# Fitting a minibinder to RalGPS1, one substitution at a time

The binder covered a patch of strands and loops on a RalGPS1-like protein, a Ras-specific guanine nucleotide-releasing factor. Lysines and arginines crowded this surface, with a few hydrophobic side chains among them.

Target sequence: MEGPLRRKTLLKEGRKPALASWSRYWVILSGSTLLYYGAKSLRGTDRKHYKSTPGKKVSIVGWMVQLPDDPEHPDIFQLNNPEKGNVYKFQTGSRFHAILWHKHLDDACKSNRPQ

The starting design was a helical minibinder of 65 residues: MSPEEEARREARIARRFARRYPSLRRLFRRGRRAIRRRDWDEAKAIFNEMIELAERAEFGDDDDQ

In silico complex, binder last:
Amino acid sequence: MEGPLRRKTLLKEGRKPALASWSRYWVILSGSTLLYYGAKSLRGTDRKHYKSTPGKKVSIVGWMVQLPDDPEHPDIFQLNNPEKGNVYKFQTGSRFHAILWHKHLDDACKSNRPQ
Amino acid sequence: MSPEEEARREARIARRFARRYPSLRRLFRRGRRAIRRRDWDEAKAIFNEMIELAERAEFGDDDDQ
């Protein structure tokens, strides 16, 4: 699963950042690993508008993903690293994509877990 | 919203980061110069980098990894 996302940090190490804002990434979910490619342009959403080398690689095994029921923000999902106390909000651009990302991320977060 | 209006909004947000984290002031000035040249894409890329550097300045390296 891959595509353009905006991400905002809500909590880091259990604390709200002094300042936070949305950043644009191309995000690839490969197995249970997220790869983040930073944007090179103001608005472009095609892959060419993002860097060719990933700036972040993270395993999400054991993380949690939530699809909030907020009609004012139907395109959002939230991803939590409970071990570190890190919480991220993602903006997908549509309710359809929010549901699709949530499904794939939920499966990836649960991979390698015992029954 | 036009590309210019969006880039100037991003610059207002980025100014707050430069005030909070003085080590970002040189990078912010580069972003402002990109706006003067009407290079909205370069300005946005610089301001995006400022957001990531601010988080490292406040919390250290990203330890999700």

All structures and outcomes here were computed predictions, not laboratory measurements. Each candidate carried one substitution in the running best, which at first was the starting design.

## 1. D64→E

Against the running best, the D64→E variant lost on predicted affinity. In the binder's tail, D64 had rested against the target's V58, W63 and Y88 and hydrogen bonded to N81, N86 and Y88. Glutamate's extra carbon may have disturbed that network, but the variant had no reliable pose to inspect.

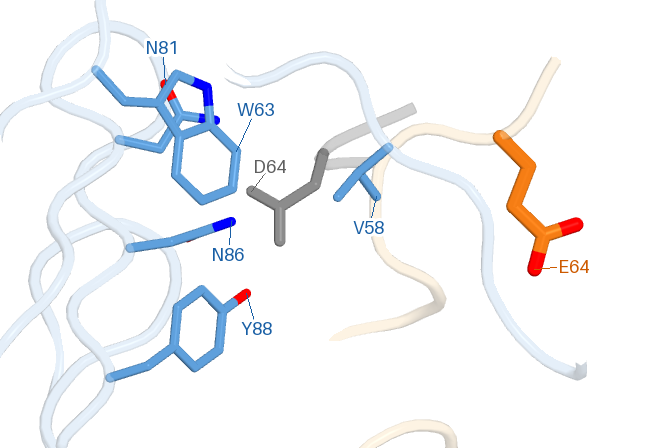
D64→E overlaid on the earlier pose near target V58, W63, N81, N86 and Y88, with the old side chain gray, the new one orange and target residues blue. These views use one predicted model apiece and draw its polar contacts as dashes; the text follows the consensus of the predictions, so the two can differ.

## 2. F17→Y

With F17→Y, predicted binding came out far weaker. F17, in the binder's first helix, had lain against the target's loop residues L19, A20 and S21. Tyrosine added a polar hydroxyl to the ring, but the placement was too uncertain to explain the loss.

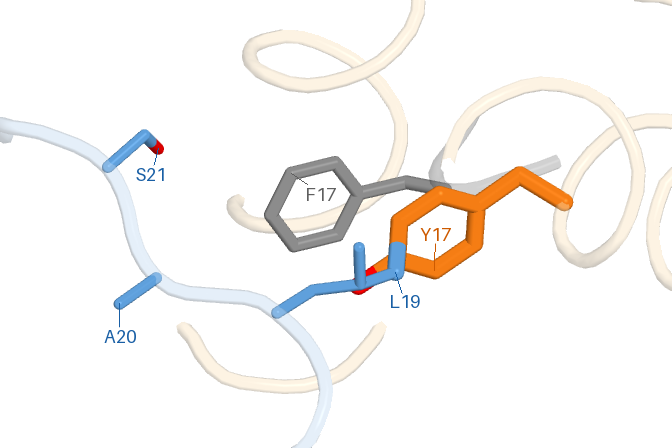
F17→Y beside target L19, A20 and S21.

## 3. A45→E

As a result of A45→E, computed affinity increased sharply. The alanine, in the binder's third helix, had only grazed target A39. Glutamate reached the target's K40 and K51 and formed a salt bridge with K51, so a longer, acidic side chain probably suited this positive spot. This candidate became the running best.

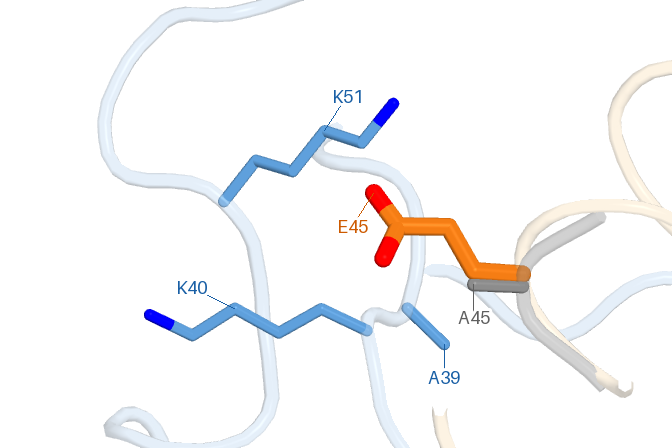
A45→E with target A39, K40 and K51.

## 4. F17→Y

Made alongside E45, F17→Y was predicted to render the binder far less potent. Once again, phenylalanine's fit against target L19, A20 and S21 gave way to an unreliable pose, leaving the cause unclear.

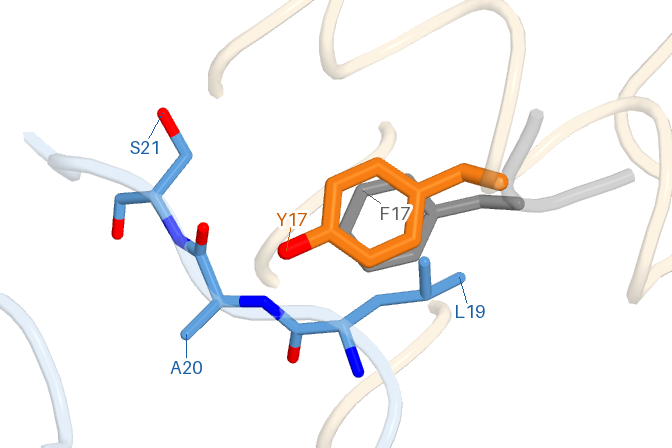
F17→Y near target L19, A20 and S21.

## 5. D64→E

The modeled complex suggested that D64→E, now combined with E45, greatly loosened binding. Glutamate gave up aspartate's hydrogen bonds to target N81, N86 and Y88 and merely brushed G55 through V58. The binder's D63 picked up target W63 and N81, apparently too little compensation in this design.

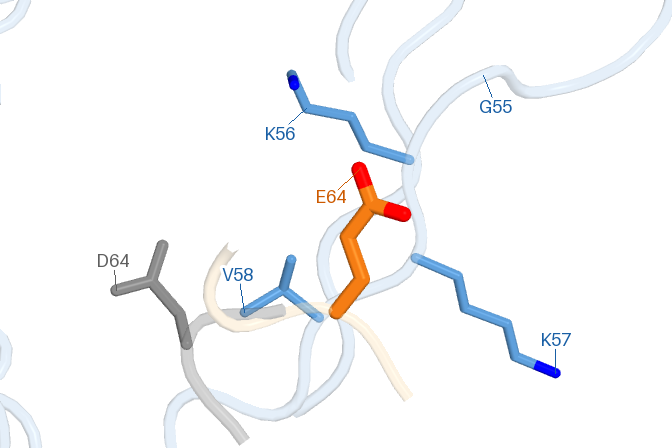
D64→E near target G55, K56, K57 and V58, with the old binder overlaid on the new pose.

## 6. K44→G

K44→G brought a large gain in predicted affinity. The lysine, in the third helix, had leaned on target S41 and L42, whereas glycine made a backbone hydrogen bond to target R24. The binder's E10 also formed a salt bridge with R24, while its N48 met target S23 and hydrogen bonded to R24's backbone.

Glycine is usually costly in a helix, but removing a long, positive side chain plausibly made room for the target's arginine. This candidate, carrying E45 and G44, became the running best.

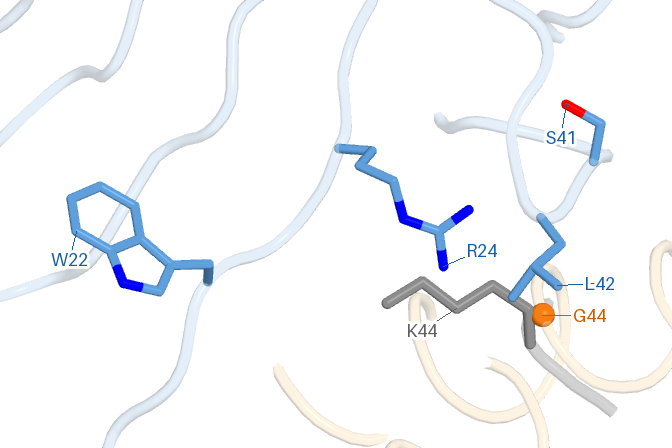
K44→G with target W22, R24, S41 and L42.

## 7. E55→M

Against the running best, the E55→M variant tied on predicted affinity. In the third helix, E55 had hydrogen bonded to target T9 and paired with K12. Methionine lay against T9 and P17 instead, perhaps trading polar bonds for equally useful nonpolar contact. It was not kept.

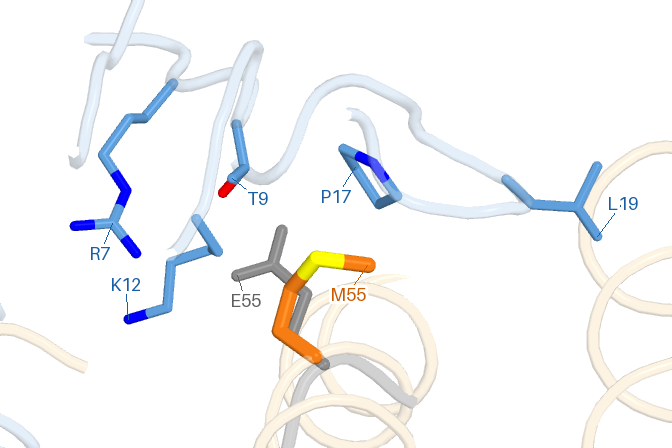
E55→M among target R7, T9, K12, P17 and L19.

## 8. R20→V

With R20→V, modeled binding came out far weaker. The binder's R20, in the first helix, had rested on target L19, while valine held no lasting contact. The pose shifted, and the binder's M1, P3 and E6 lost contacts at target L42 and R43. Valine's short reach and poor fit in helices could both have contributed.

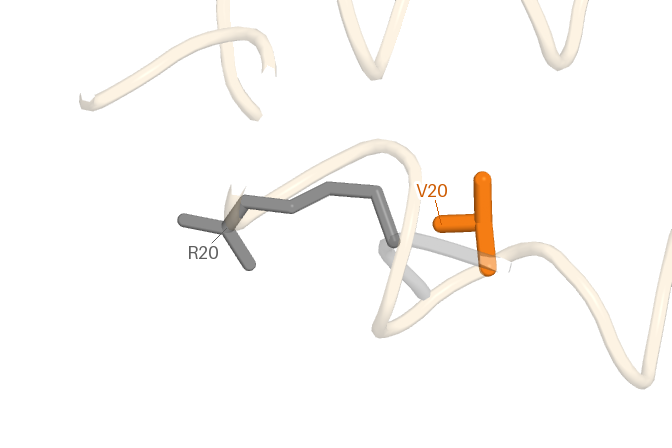
R20→V with the old binder overlaid on the new pose and no target residue close enough to draw.

## 9. D64→E

With D64→E added to the G44 and E45 design, computed affinity held. Glutamate again abandoned aspartate's hydrogen bonds, but this time formed salt bridges with target R7, K12 and K56. Those may have offset the loss, suggesting that the tail's options depended on the rest of the binder. D64 stayed.

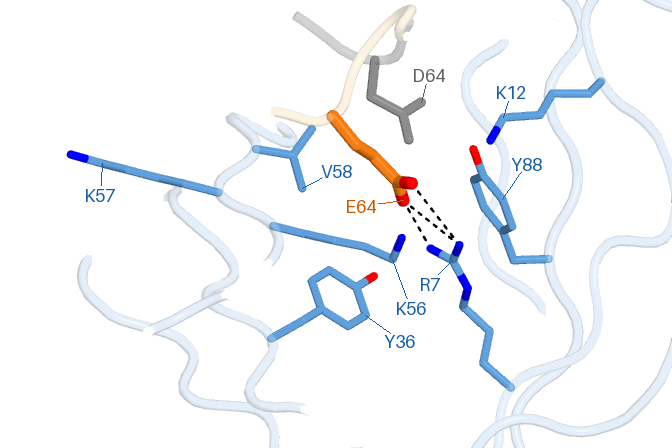
D64→E among target R7, K12, Y36, K56, K57, V58 and Y88, with the old binder overlaid on the new pose.

## 10. E6→D

E6→D was predicted to leave the binder about equally potent. From the first helix, either acid touched target L42 and formed a salt bridge with R43, so the shorter reach seemed sufficient. E6 was retained.

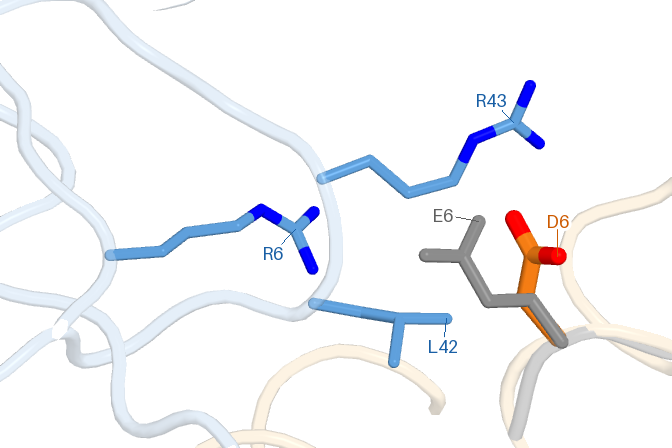
E6→D with target R6, L42 and R43.

## 11. E55→Q

The modeled complex suggested that E55→Q did not appreciably change binding. Glutamine lost the salt bridge to target K12, but lay against T9 and P17 and hydrogen bonded to L19's backbone. As with methionine, the charge appeared dispensable. The running best stood.

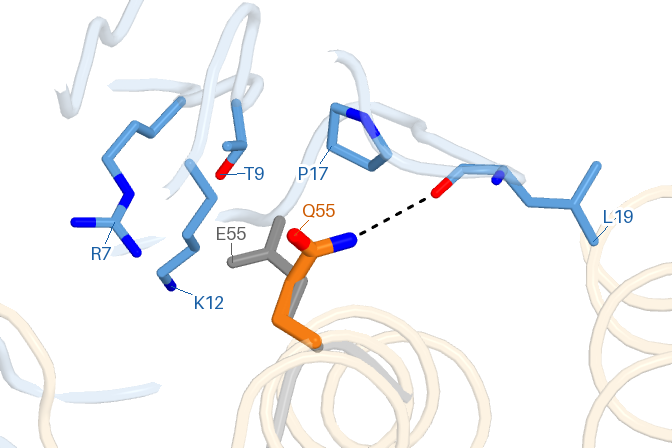
E55→Q among target R7, T9, K12, P17 and L19.

## 12. F17→Y

With F17→Y in the G44 and E45 design, predicted affinity was neither gained nor lost. Tyrosine kept phenylalanine's contact with target L19 and S21, dropped A20, and hydrogen bonded to S21. The hydroxyl could therefore be accommodated, though the contacts did not reveal why earlier designs had fared worse with it. F17 stayed.

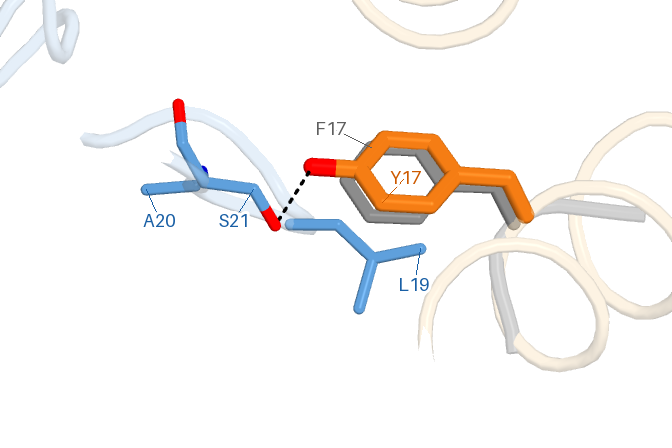
F17→Y against target L19, A20 and S21.

## 13. P3→L

Against the running best, the P3→L variant drew level on computed affinity. At the start of the first helix, proline had touched target R43, and leucine reached L42 as well. The added hydrophobic contact seemed to count for little, and P3 remained.

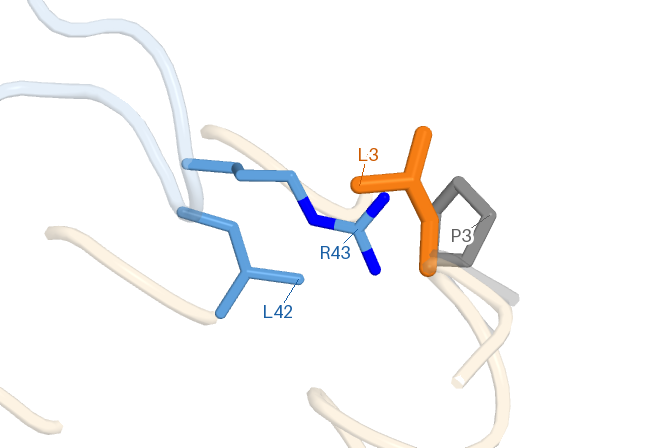
P3→L beside target L42 and R43.

## 14. E6→L

With E6→L, predicted binding came out about equal to the running best. Leucine lay against target L42 and R43 without glutamate's salt bridge. Taken with the aspartate result, this suggested that the position accepted either charge pairing or nonpolar contact. The substitution was not carried forward.

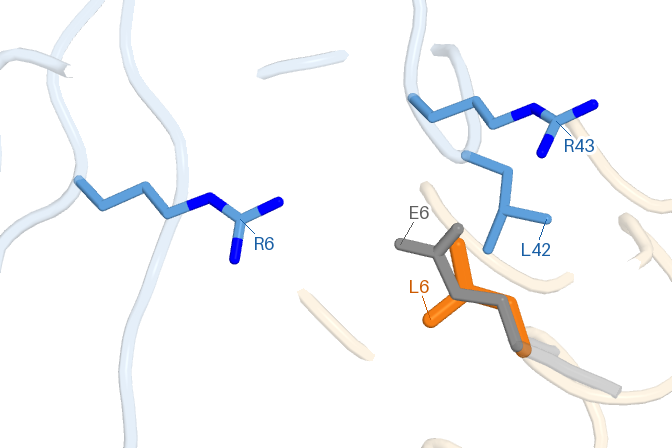
E6→L with target R6, L42 and R43.

## 15. Q65→N

After Q65→N, modeled affinity held. The binder's terminal glutamine had only skimmed target K57, V58 and K84, and the shorter asparagine made no persistent contact. There was probably little to lose, and Q65 stayed.

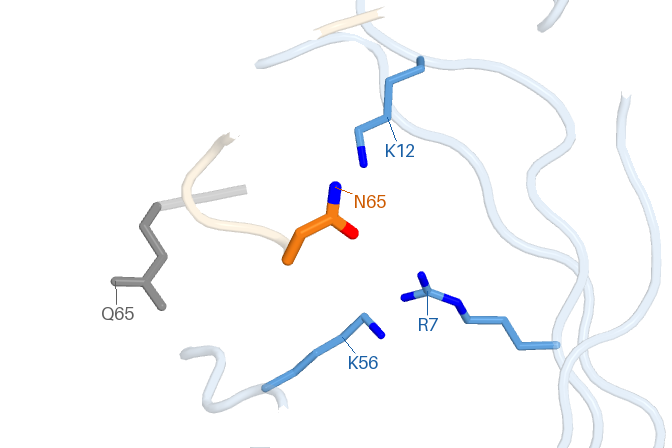
Q65→N near target R7, K12 and K56, with the old binder overlaid on the new pose.

## 16. G44→M

G44→M was predicted to render the binder far less potent. Methionine touched target L42, but glycine's backbone hydrogen bond to target R24 vanished, as did the salt bridge from binder E10 to R24. Since uncharged methionine fared poorly just as lysine had, bulk looked like the shared problem.

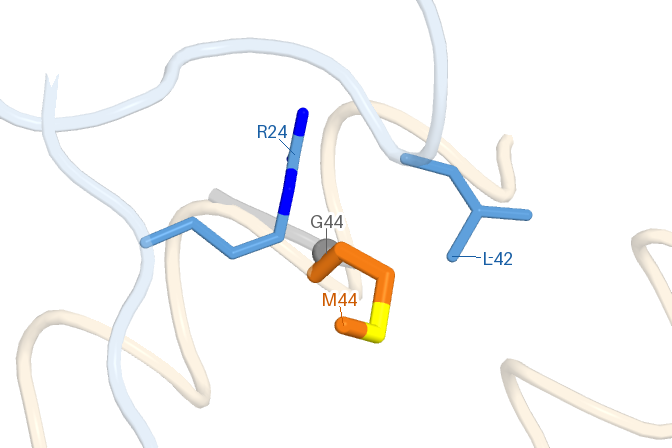
G44→M with target R24 and L42.

## 17. E10→D

The modeled complex suggested that E10→D loosened binding. Aspartate, in the first helix, kept the salt bridge to target R24, but the binder's D41 lost its hydrogen bond to the backbone of target L42. Reaching R24 with a shorter acid may have strained the neighboring fit.

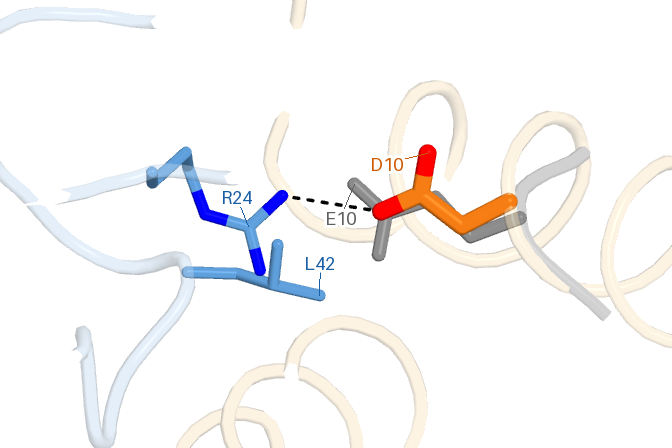
E10→D with target R24 and L42.

## 18. A7→L

As a result of A7→L, predicted affinity was lost. This first-helix alanine had hardly reached target L42, and leucine made fuller contact. In the tail, however, binder D63 lost its packing against target K12, and binder D62 sat near the like-charged target E13. Whether those distant changes caused the loss was unclear.

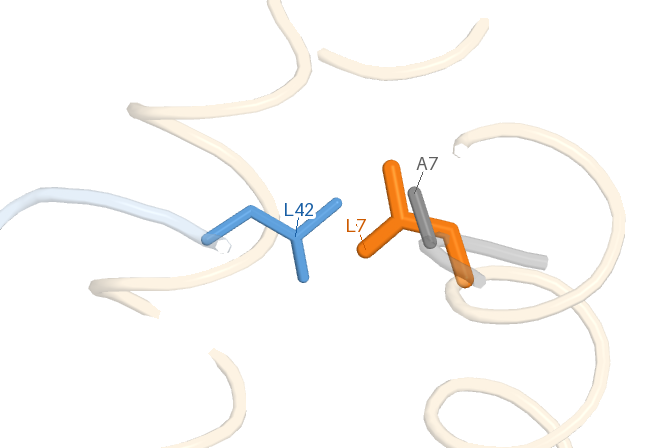
A7→L beside target L42.

## 19. D62→E

Against the running best, the D62→E variant tied on predicted affinity. Aspartate, in the tail, had no consistent partner, and glutamate only grazed target K84, presumably too lightly to matter. D62 was retained.

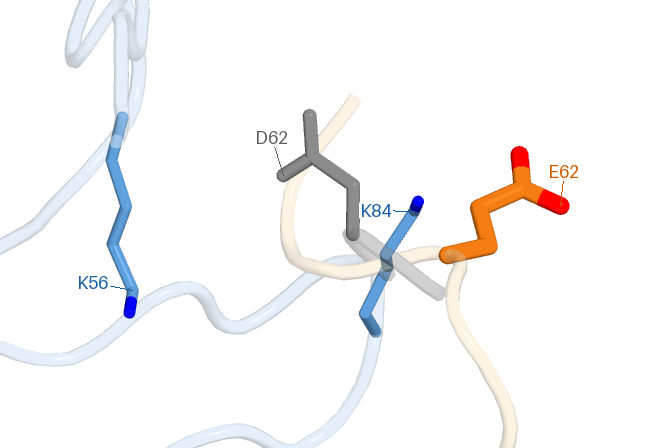
D62→E near target K56 and K84.

## What this target wants from a binder

The best design overall was candidate 6, which combined A45→E with K44→G and was predicted to bind far better than the start, with a confidently modeled interface.

Final sequence: MSPEEEARREARIARRFARRYPSLRRLFRRGRRAIRRRDWDEAGEIFNEMIELAERAEFGDDDDQ

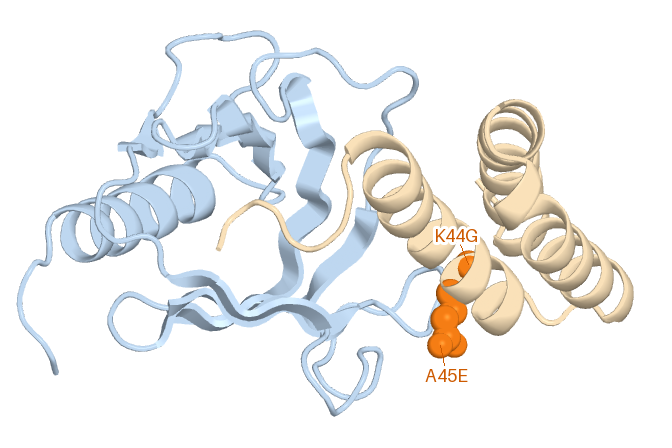
The final complex, with the target pale blue, the binder pale orange and side chains that differ from the start as orange spheres.

The predictions favored room for the target's R24 and acids near its positive side chains. On the binder, that meant glycine at 44, glutamate rather than aspartate at 10 to pair with R24, and glutamate at 45 against target K40 and K51. Binder N48, E49 and E52 added contacts with target R24, K51 and K56, respectively, though none was varied.

Against target L19, the predictions favored an aromatic ring at binder position 17 and the long arginine at 20. In the tail, they favored D64 for its hydrogen bonds to target N81, N86 and Y88. Y17 and E64 were tolerated only once G44 was present, and neither offered a gain. Binder positions 3, 6, 55, 62 and 65 accepted every substitution tried.

The predictions argued most strongly against bulk at binder position 44 and valine at 20, and also against leucine at 7. Extra hydrophobic contact with target L42 never improved predicted binding.